# Interface preferences of a nanobody against an archaeal protein

The target was an archaeal protein annotated as containing an aldehyde ferredoxin oxidoreductase C-terminal domain. Its binding site combined a helical face, rich in acidic residues, with an adjoining strand. All structures and outcomes described here were computed, and none was measured experimentally.

Target sequence: MTRDYRDIGSGKVLSINISGNEFLGKITLGLWDKLGFAPKTEEDCKIVGRICRNYLKYQEWQEYSSFKYFQEKCGLEKLSKYDIEWLEEVADFFENAKGIDPDY

Starting nanobody (VHH): QVQLVESGGGVVQPGRSLRLSCAASGFTLSYKRMGWYRQAPGKQRELVASISYDGDETNYADSVKGRFTISRDNSKNTMYLQMNSLKPEDTAVYYCAKMYLGTDGGPTYWGQGTQVTVSS

Backbone model:
């Protein structure tokens, strides 16, 4: 199910489809699901955004043994170019959000 | 603080070349798909060229294919547009910006623009 997220600060809207929701659930170790697929407060948005940003950093930069094990354990695939760009956009969106409109 | 700064615009005769630069400061171009856009007077802003985060995939508007080349140097946090065989129709303000893949509601990382005027 595709969900739209409106940042109450900027008015920008991010759309996340089923595959994106599943991925976020995996890399946040269930926090995304616990937040109801929608971080609402500025603080929760920043946490989600930072997790996304760190995943990008570790995927590019890292000593592969621990990260590869995490990817395999969580059923994650190597990100395509589009997915890398998408995840950065997701990270940027939530890092800068003032909160998500619960009624959008 | 967070800025994209375009440079390299000017007034040139048809057939000449210009090279535009877009320098990012306060943030990194890493992982971002970037684009050059242009807006002529009385027209909507249009995408001219786009480039993947690593520089390997590029796309161009039909009107500039074969004449314009987009490139980037992530180590210098800079993007470029080489514009050859300029035509009067290329006259516009040129902007660099992040392309949005799933976000709606307007630009976050627009530059201020640089004027390109192609005239006899």
């Amino acid at each position: 199910m595709t969900r739209d997220y409106r940042d109450i600060g900027s008015g920008k809207v991010l759309s996340i489809n089923i595959s994106g929701n599943e991925f976020l659930g995996k890399i946040t170790l269930g926090l995304w699901d616990k937040l109801g697929f929608a971080p609402k407060t500025e603080e929760d948005c920043k946490i989600v955004g930072r997790i996304c940003r760190n995943y990008l950093k570790y995927q590019e930069w890292q000593e592969y043994s621990s990260f590869k094990y995490f990817q395999e354990k969580c059923g994650l695939e190597k990100l395509s170019k589009y997915d890398i760009e998408w995840l950065e956009e997701v990270a940027d969106f939530f890092e800068n959000a003032k909160g998500i409109d619960p009624d959008y | 603080q967070v800025q994209l700064v375009e440079s390299g615009g000017g007034v040139v005769q048809p057939g000449r070349s210009l090279r535009l630069s877009c320098a990012a400061s306060g943030f990194t171009l890493s992982y971002k798909r970037m684009g050059w856009y242009r807006q002529a007077p009385g027209k909507q802003r249009e995408l001219v060229a786009s480039i993947s985060y690593d520089g390997d995939e590029t796309n161009y508007a039909d009107s500039v294919k074969g004449r314009f080349t987009i490139s980037r140097d992530n180590s210098k946090n800079t993007m470029y547009l080489q514009m050859n065989s300029l035509k009067p129709e290329d006259t516009a303000v040129y902007y660099c910006a992040k392309m949005y893949l799933g976000t709606d509601g307007g630009p976050t990382y627009w530059g201020q623009g640089t004027q390109v005027t192609v005239s006899s």

Residues were numbered sequentially along each chain, without an antibody numbering scheme. Each nanobody mutant was made from, and compared with, the best design up to that point, termed the reference.

## CDR1 and CDR3 against the helices and strand

Y31K replaced a CDR1 tyrosine that lay against target Leu56, Glu60, Ile84 and Glu88 and hydrogen-bonded to Glu60 and the Leu56 backbone. It yielded a binder predicted to grip far less firmly than the reference. No reliable pose emerged, suggesting that a positive charge near the glutamates could not substitute for the ring.

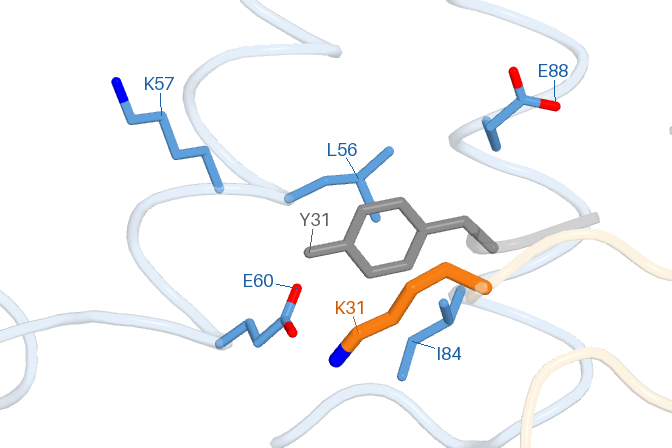
Y31K overlaid on the reference pose near target Leu56, Glu60 and Ile84, with the old side chain gray, the new one orange and target residues blue. In every panel, a dashed line is a polar contact in that particular model; the text follows the consensus of the predictions, so the two can differ.

In CDR3, L101R replaced a leucine touching target Tyr82, Glu85 and Trp86, while D104L replaced an aspartate whose backbone paired with target Val13. Engineered into the reference, the pair greatly loosened predicted binding. The mutant could not be placed with confidence, and neither mutation could be blamed separately.

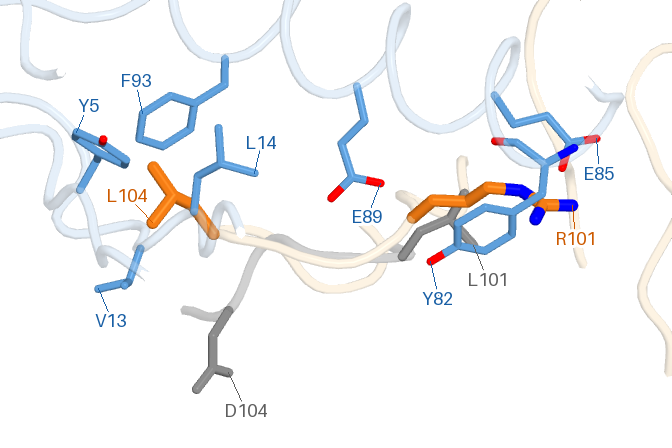
L101R and D104L on the reference pose, near target Val13, Tyr82 and Glu85.

Y31N put a small amide in place of the ring lying against target Leu56 and Ile84. So mutated, the binder was expected to bind far less strongly. Its pose was uncertain, but asparagine, although able to form hydrogen bonds, probably covered too little of this nonpolar surface.

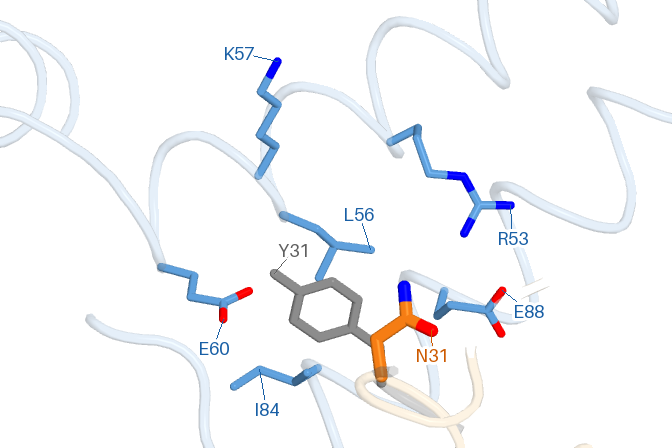
Y31N on the reference pose, near target Leu56, Glu60 and Ile84.

Y31L exchanged the same ring for an aliphatic group, and T103G removed a side chain that touched target Lys12 and hydrogen-bonded to Glu89. The modelled grip was far weaker, with no dependable pose. Lost hydrogen bonds at either site, or a more flexible CDR3, could have contributed.

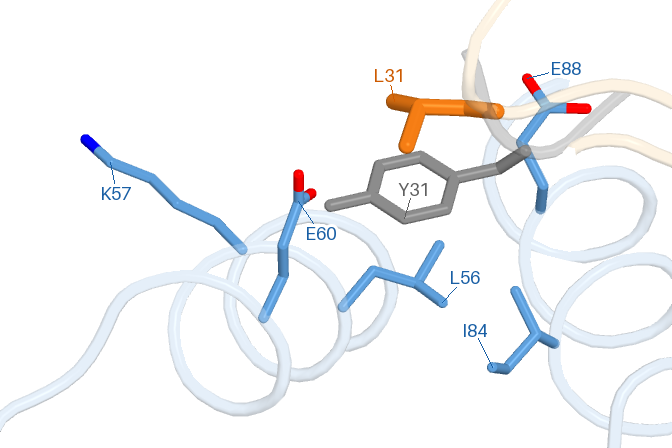
Y31L on the reference pose, near target Leu56, Ile84 and Glu88.

Y31F removed the hydroxyl that bonded to target Glu60, and T108D replaced a threonine hydrogen-bonded to target Lys12. Together they loosened predicted binding and left the pose unresolved. The loss was milder than in the preceding position 31 mutants, consistent with a benefit from the ring, although T108D confounded the comparison.

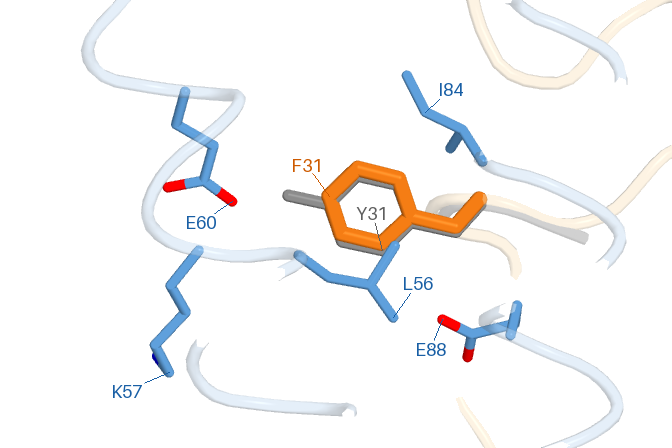
Y31F beside target Leu56, Glu60 and Ile84.

S52H enlarged a CDR2 serine that grazed target Glu85, while G102A added a methyl group to a CDR3 glycine whose backbone bonded to target Ser15 and Glu89. This mutant was expected to bind far less strongly. Without a trustworthy pose, the contacts offered no explanation.

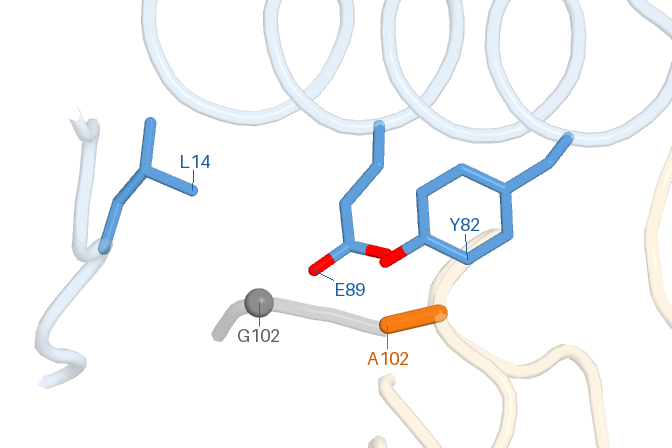
G102A on the reference pose, near target Leu14, Tyr82 and Glu89.

G102Y placed an aromatic side chain at the same backbone-bonded position. It yielded a binder predicted to grip far more firmly, which became the reference. Tyr102 kept both backbone bonds, rested against target Tyr82, Trp86 and Glu89, and hydrogen-bonded to Tyr82. Among other shifts, binder Lys98 gained a salt bridge to target Glu88, while binder Leu101 lost contact with Tyr82 and Glu85. The ring probably buried an aromatic patch that glycine could not reach.

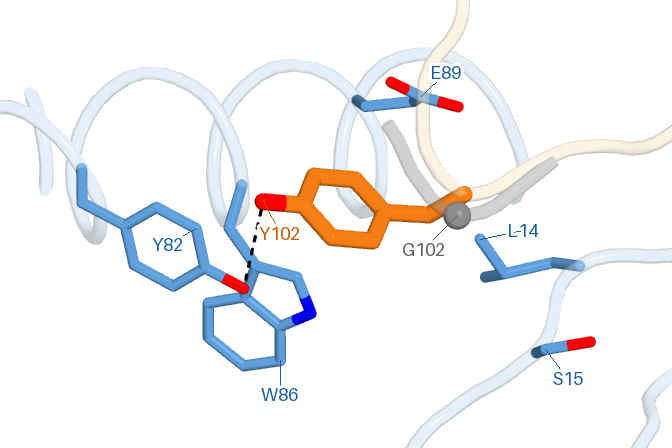
G102Y among target Ser15, Tyr82, Trp86 and Glu89.

## The helical rim and the strand edge

S30Y enlarged a CDR1 serine in marginal contact with target Glu88, and D54Q neutralized a CDR2 aspartate salt-bridged to target Lys81. Introduced into the Tyr102 reference, they greatly loosened computed binding. No convincing pose was obtained, and either the lost ion pair or the added bulk might have been responsible.

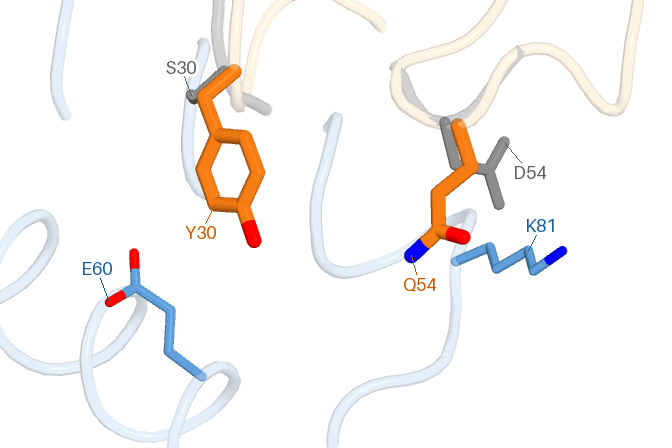
S30Y and D54Q on the reference pose, near target Glu60 and Lys81.

T103F replaced the threonine that touched target Lys12 and Phe93 and bonded to Glu89, while D104M replaced the aspartate lying along target Val13. The mutant was expected to bind far less strongly, and its placement was uncertain. Phenylalanine could not supply the threonine's side-chain hydrogen bond and may have crowded the strand, though methionine's share remained unknown.

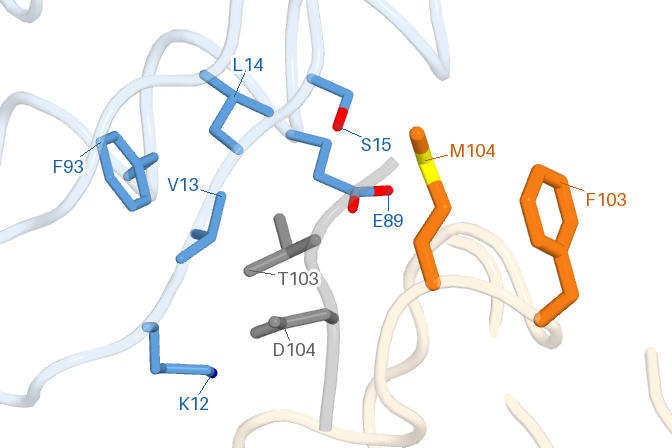
T103F and D104M on the reference pose, near target Lys12, Val13, Glu89 and Phe93.

T103H changed that threonine alone and yielded a binder with a weaker predicted grip. His103 touched target Leu14 and Phe93 and still hydrogen-bonded to Glu89, but its backbone bond to Glu89 and its contact with Lys12 were gone. A small hydroxyl-bearing residue thus appeared better able to present both backbone and side chain to the carboxylate.

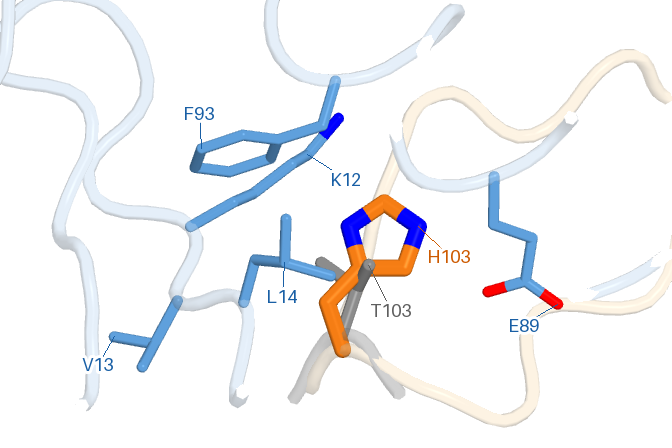
T103H among target Lys12, Leu14, Glu89 and Phe93.

K98N removed the lysine paired with target Glu88, and D104R reversed the charge of the residue alongside target Val13. Engineered into the reference, they tightened predicted binding, and both were carried forward. Asn98 only brushed target Asp92, whereas Arg104 kept the Val13 contacts and added a salt bridge to target Asp4 and a hydrogen bond to Ser15. Binder Lys32 and Tyr100 gained contacts with Asp92, and the Gly105 backbone bonded to target Lys12. Charge complementarity with Asp4 was a plausible cause, but neither mutation was tested alone.

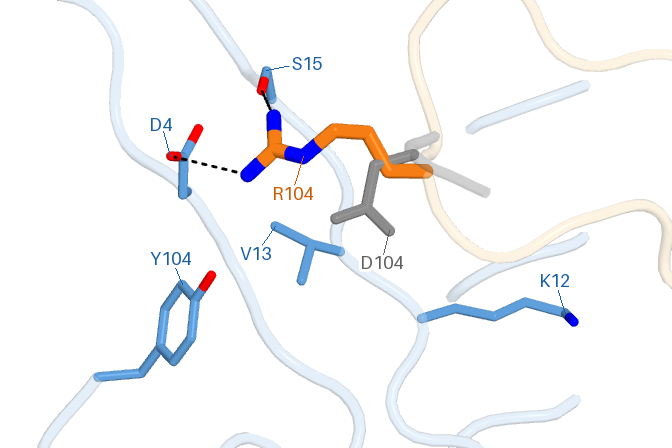
D104R beside target Asp4, Val13 and Ser15.

## Charged and aromatic contacts across the loops

D54Y substituted a neutral ring for the aspartate salt-bridged to target Lys81. So mutated, the new reference was expected to bind far less strongly. No reliable pose was found, but this single mutation supported the inference that position 54 needed a compact, negatively charged side chain.

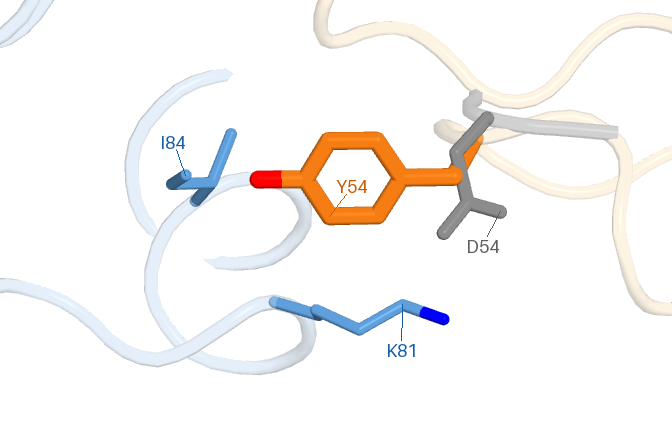
D54Y on the reference pose, near target Lys81 and Ile84.

Y100E replaced a tyrosine that contacted target Glu89 and hydrogen-bonded to Asp92, while Y102F removed the hydroxyl from the ring against target Trp86 and Glu89. The resulting binder had a far weaker modelled grip and no well-defined pose. Repulsion between Glu100 and the target's acids seemed likely, although an effect of Y102F could not be excluded.

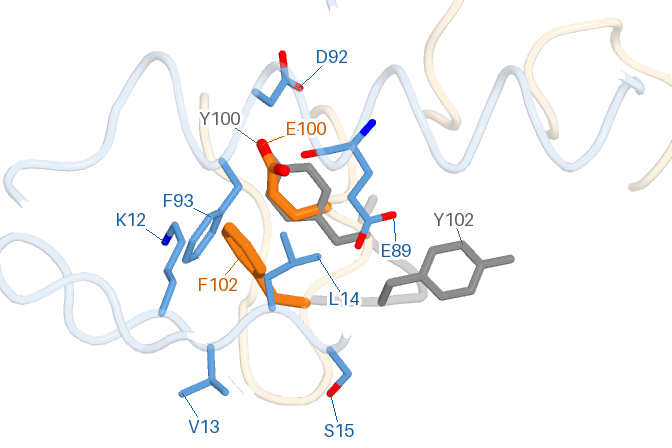
Y100E and Y102F on the reference pose, near target Ser15, Glu89 and Asp92.

R104L replaced the arginine engaging target Asp4, Val13 and Ser15. The mutation greatly loosened predicted binding and left the geometry in doubt. Leucine could form neither the salt bridge nor the side-chain hydrogen bond. Because aspartate had also supported a bound pose, the position seemed to prefer polar residues to hydrophobic ones.

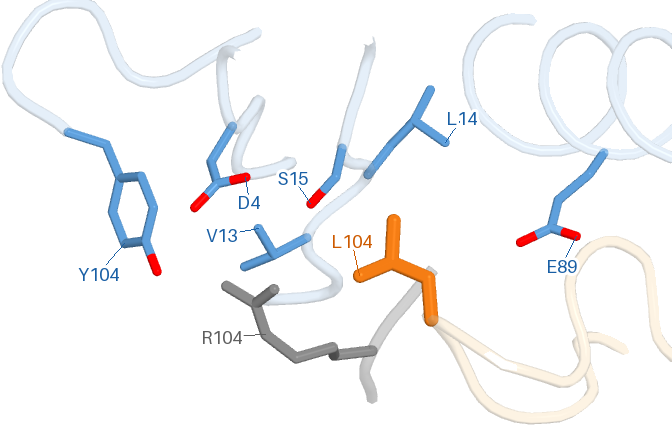
R104L on the reference pose, near target Asp4, Val13 and Ser15.

K32N removed a CDR1 lysine that bridged target Glu88 and Asp92 while lying near the like-charged Arg53, and D54W removed the partner of target Lys81. The mutant was expected to bind far less strongly and could not be placed reliably. Losing ion pairs in both loops probably outweighed any relief of repulsion from Arg53.

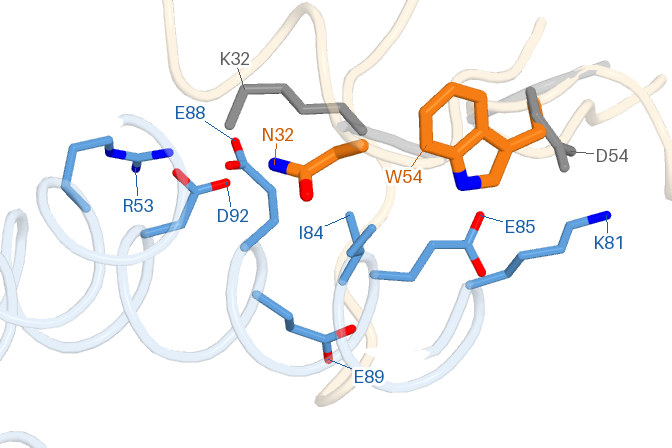
K32N and D54W on the reference pose, near target Arg53, Lys81, Glu88 and Asp92.

Y109D replaced a CDR3 tyrosine that only skimmed target Asp92 and Asn96. It yielded a binder predicted to grip less firmly. Asp109 made no persistent contact, binder Tyr100 no longer rested against Asp92, and the Gly105 and Gly106 backbones lost their bonds to target Lys12. The tyrosine may have supported the loop's shape, or the new charge may have been repelled by the acidic helix.

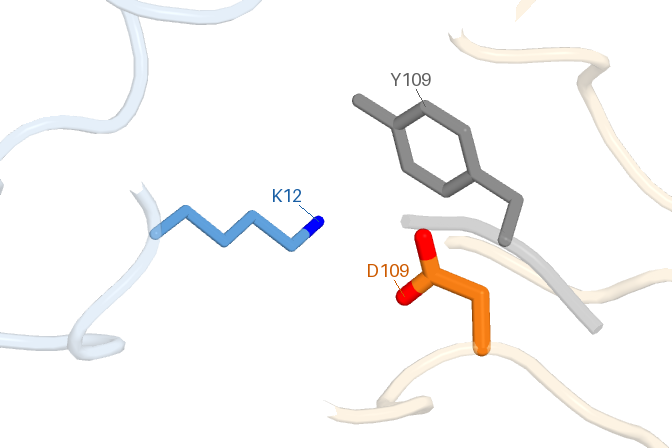
Y109D with target Lys12, the reference binder overlaid on the mutant's pose.

## The interface as a whole

The best design carried K98N, G102Y and D104R. It had a confidently modelled interface and was predicted to bind far more strongly than the starting nanobody.

Final sequence: QVQLVESGGGVVQPGRSLRLSCAASGFTLSYKRMGWYRQAPGKQRELVASISYDGDETNYADSVKGRFTISRDNSKNTMYLQMNSLKPEDTAVYYCANMYLYTRGGPTYWGQGTQVTVSS

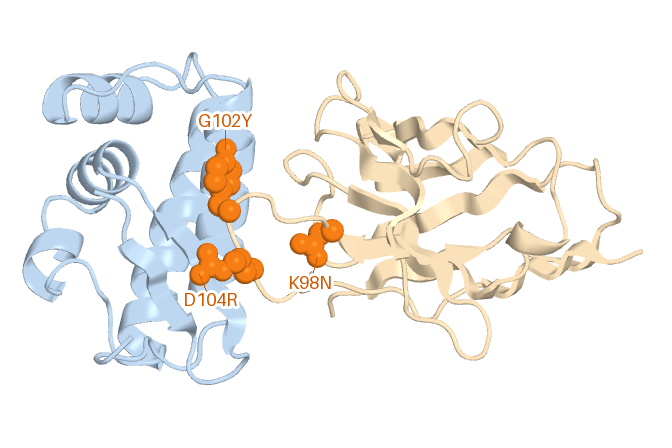
The final complex, with the target pale blue, the binder pale orange and the side chains that differ from the start as orange spheres.

The predictions favored tyrosine at binder position 31, against target Leu56, Glu60 and Ile84, and at 102, against target Trp86. They also favored threonine at 103, bonded to target Glu89, within a CDR3 whose backbone paired with target Val13 and Ser15. Complementary charges surrounded these contacts: binder Asp54 faced target Lys81, binder Lys32 faced Glu88 and Asp92, and binder Arg104, introduced with Asn98, faced Asp4. Binder Arg33, Tyr53 and Asp56 also contacted the helical face but were never varied.

The single mutants argued against lysine or asparagine at 31, histidine at 103, a neutral ring at 54, leucine at 104 and an acid in place of the peripheral Tyr109. An acid at 100 and loss of the positive charge at 32 also appeared unfavorable, although those predictions rested on paired mutations.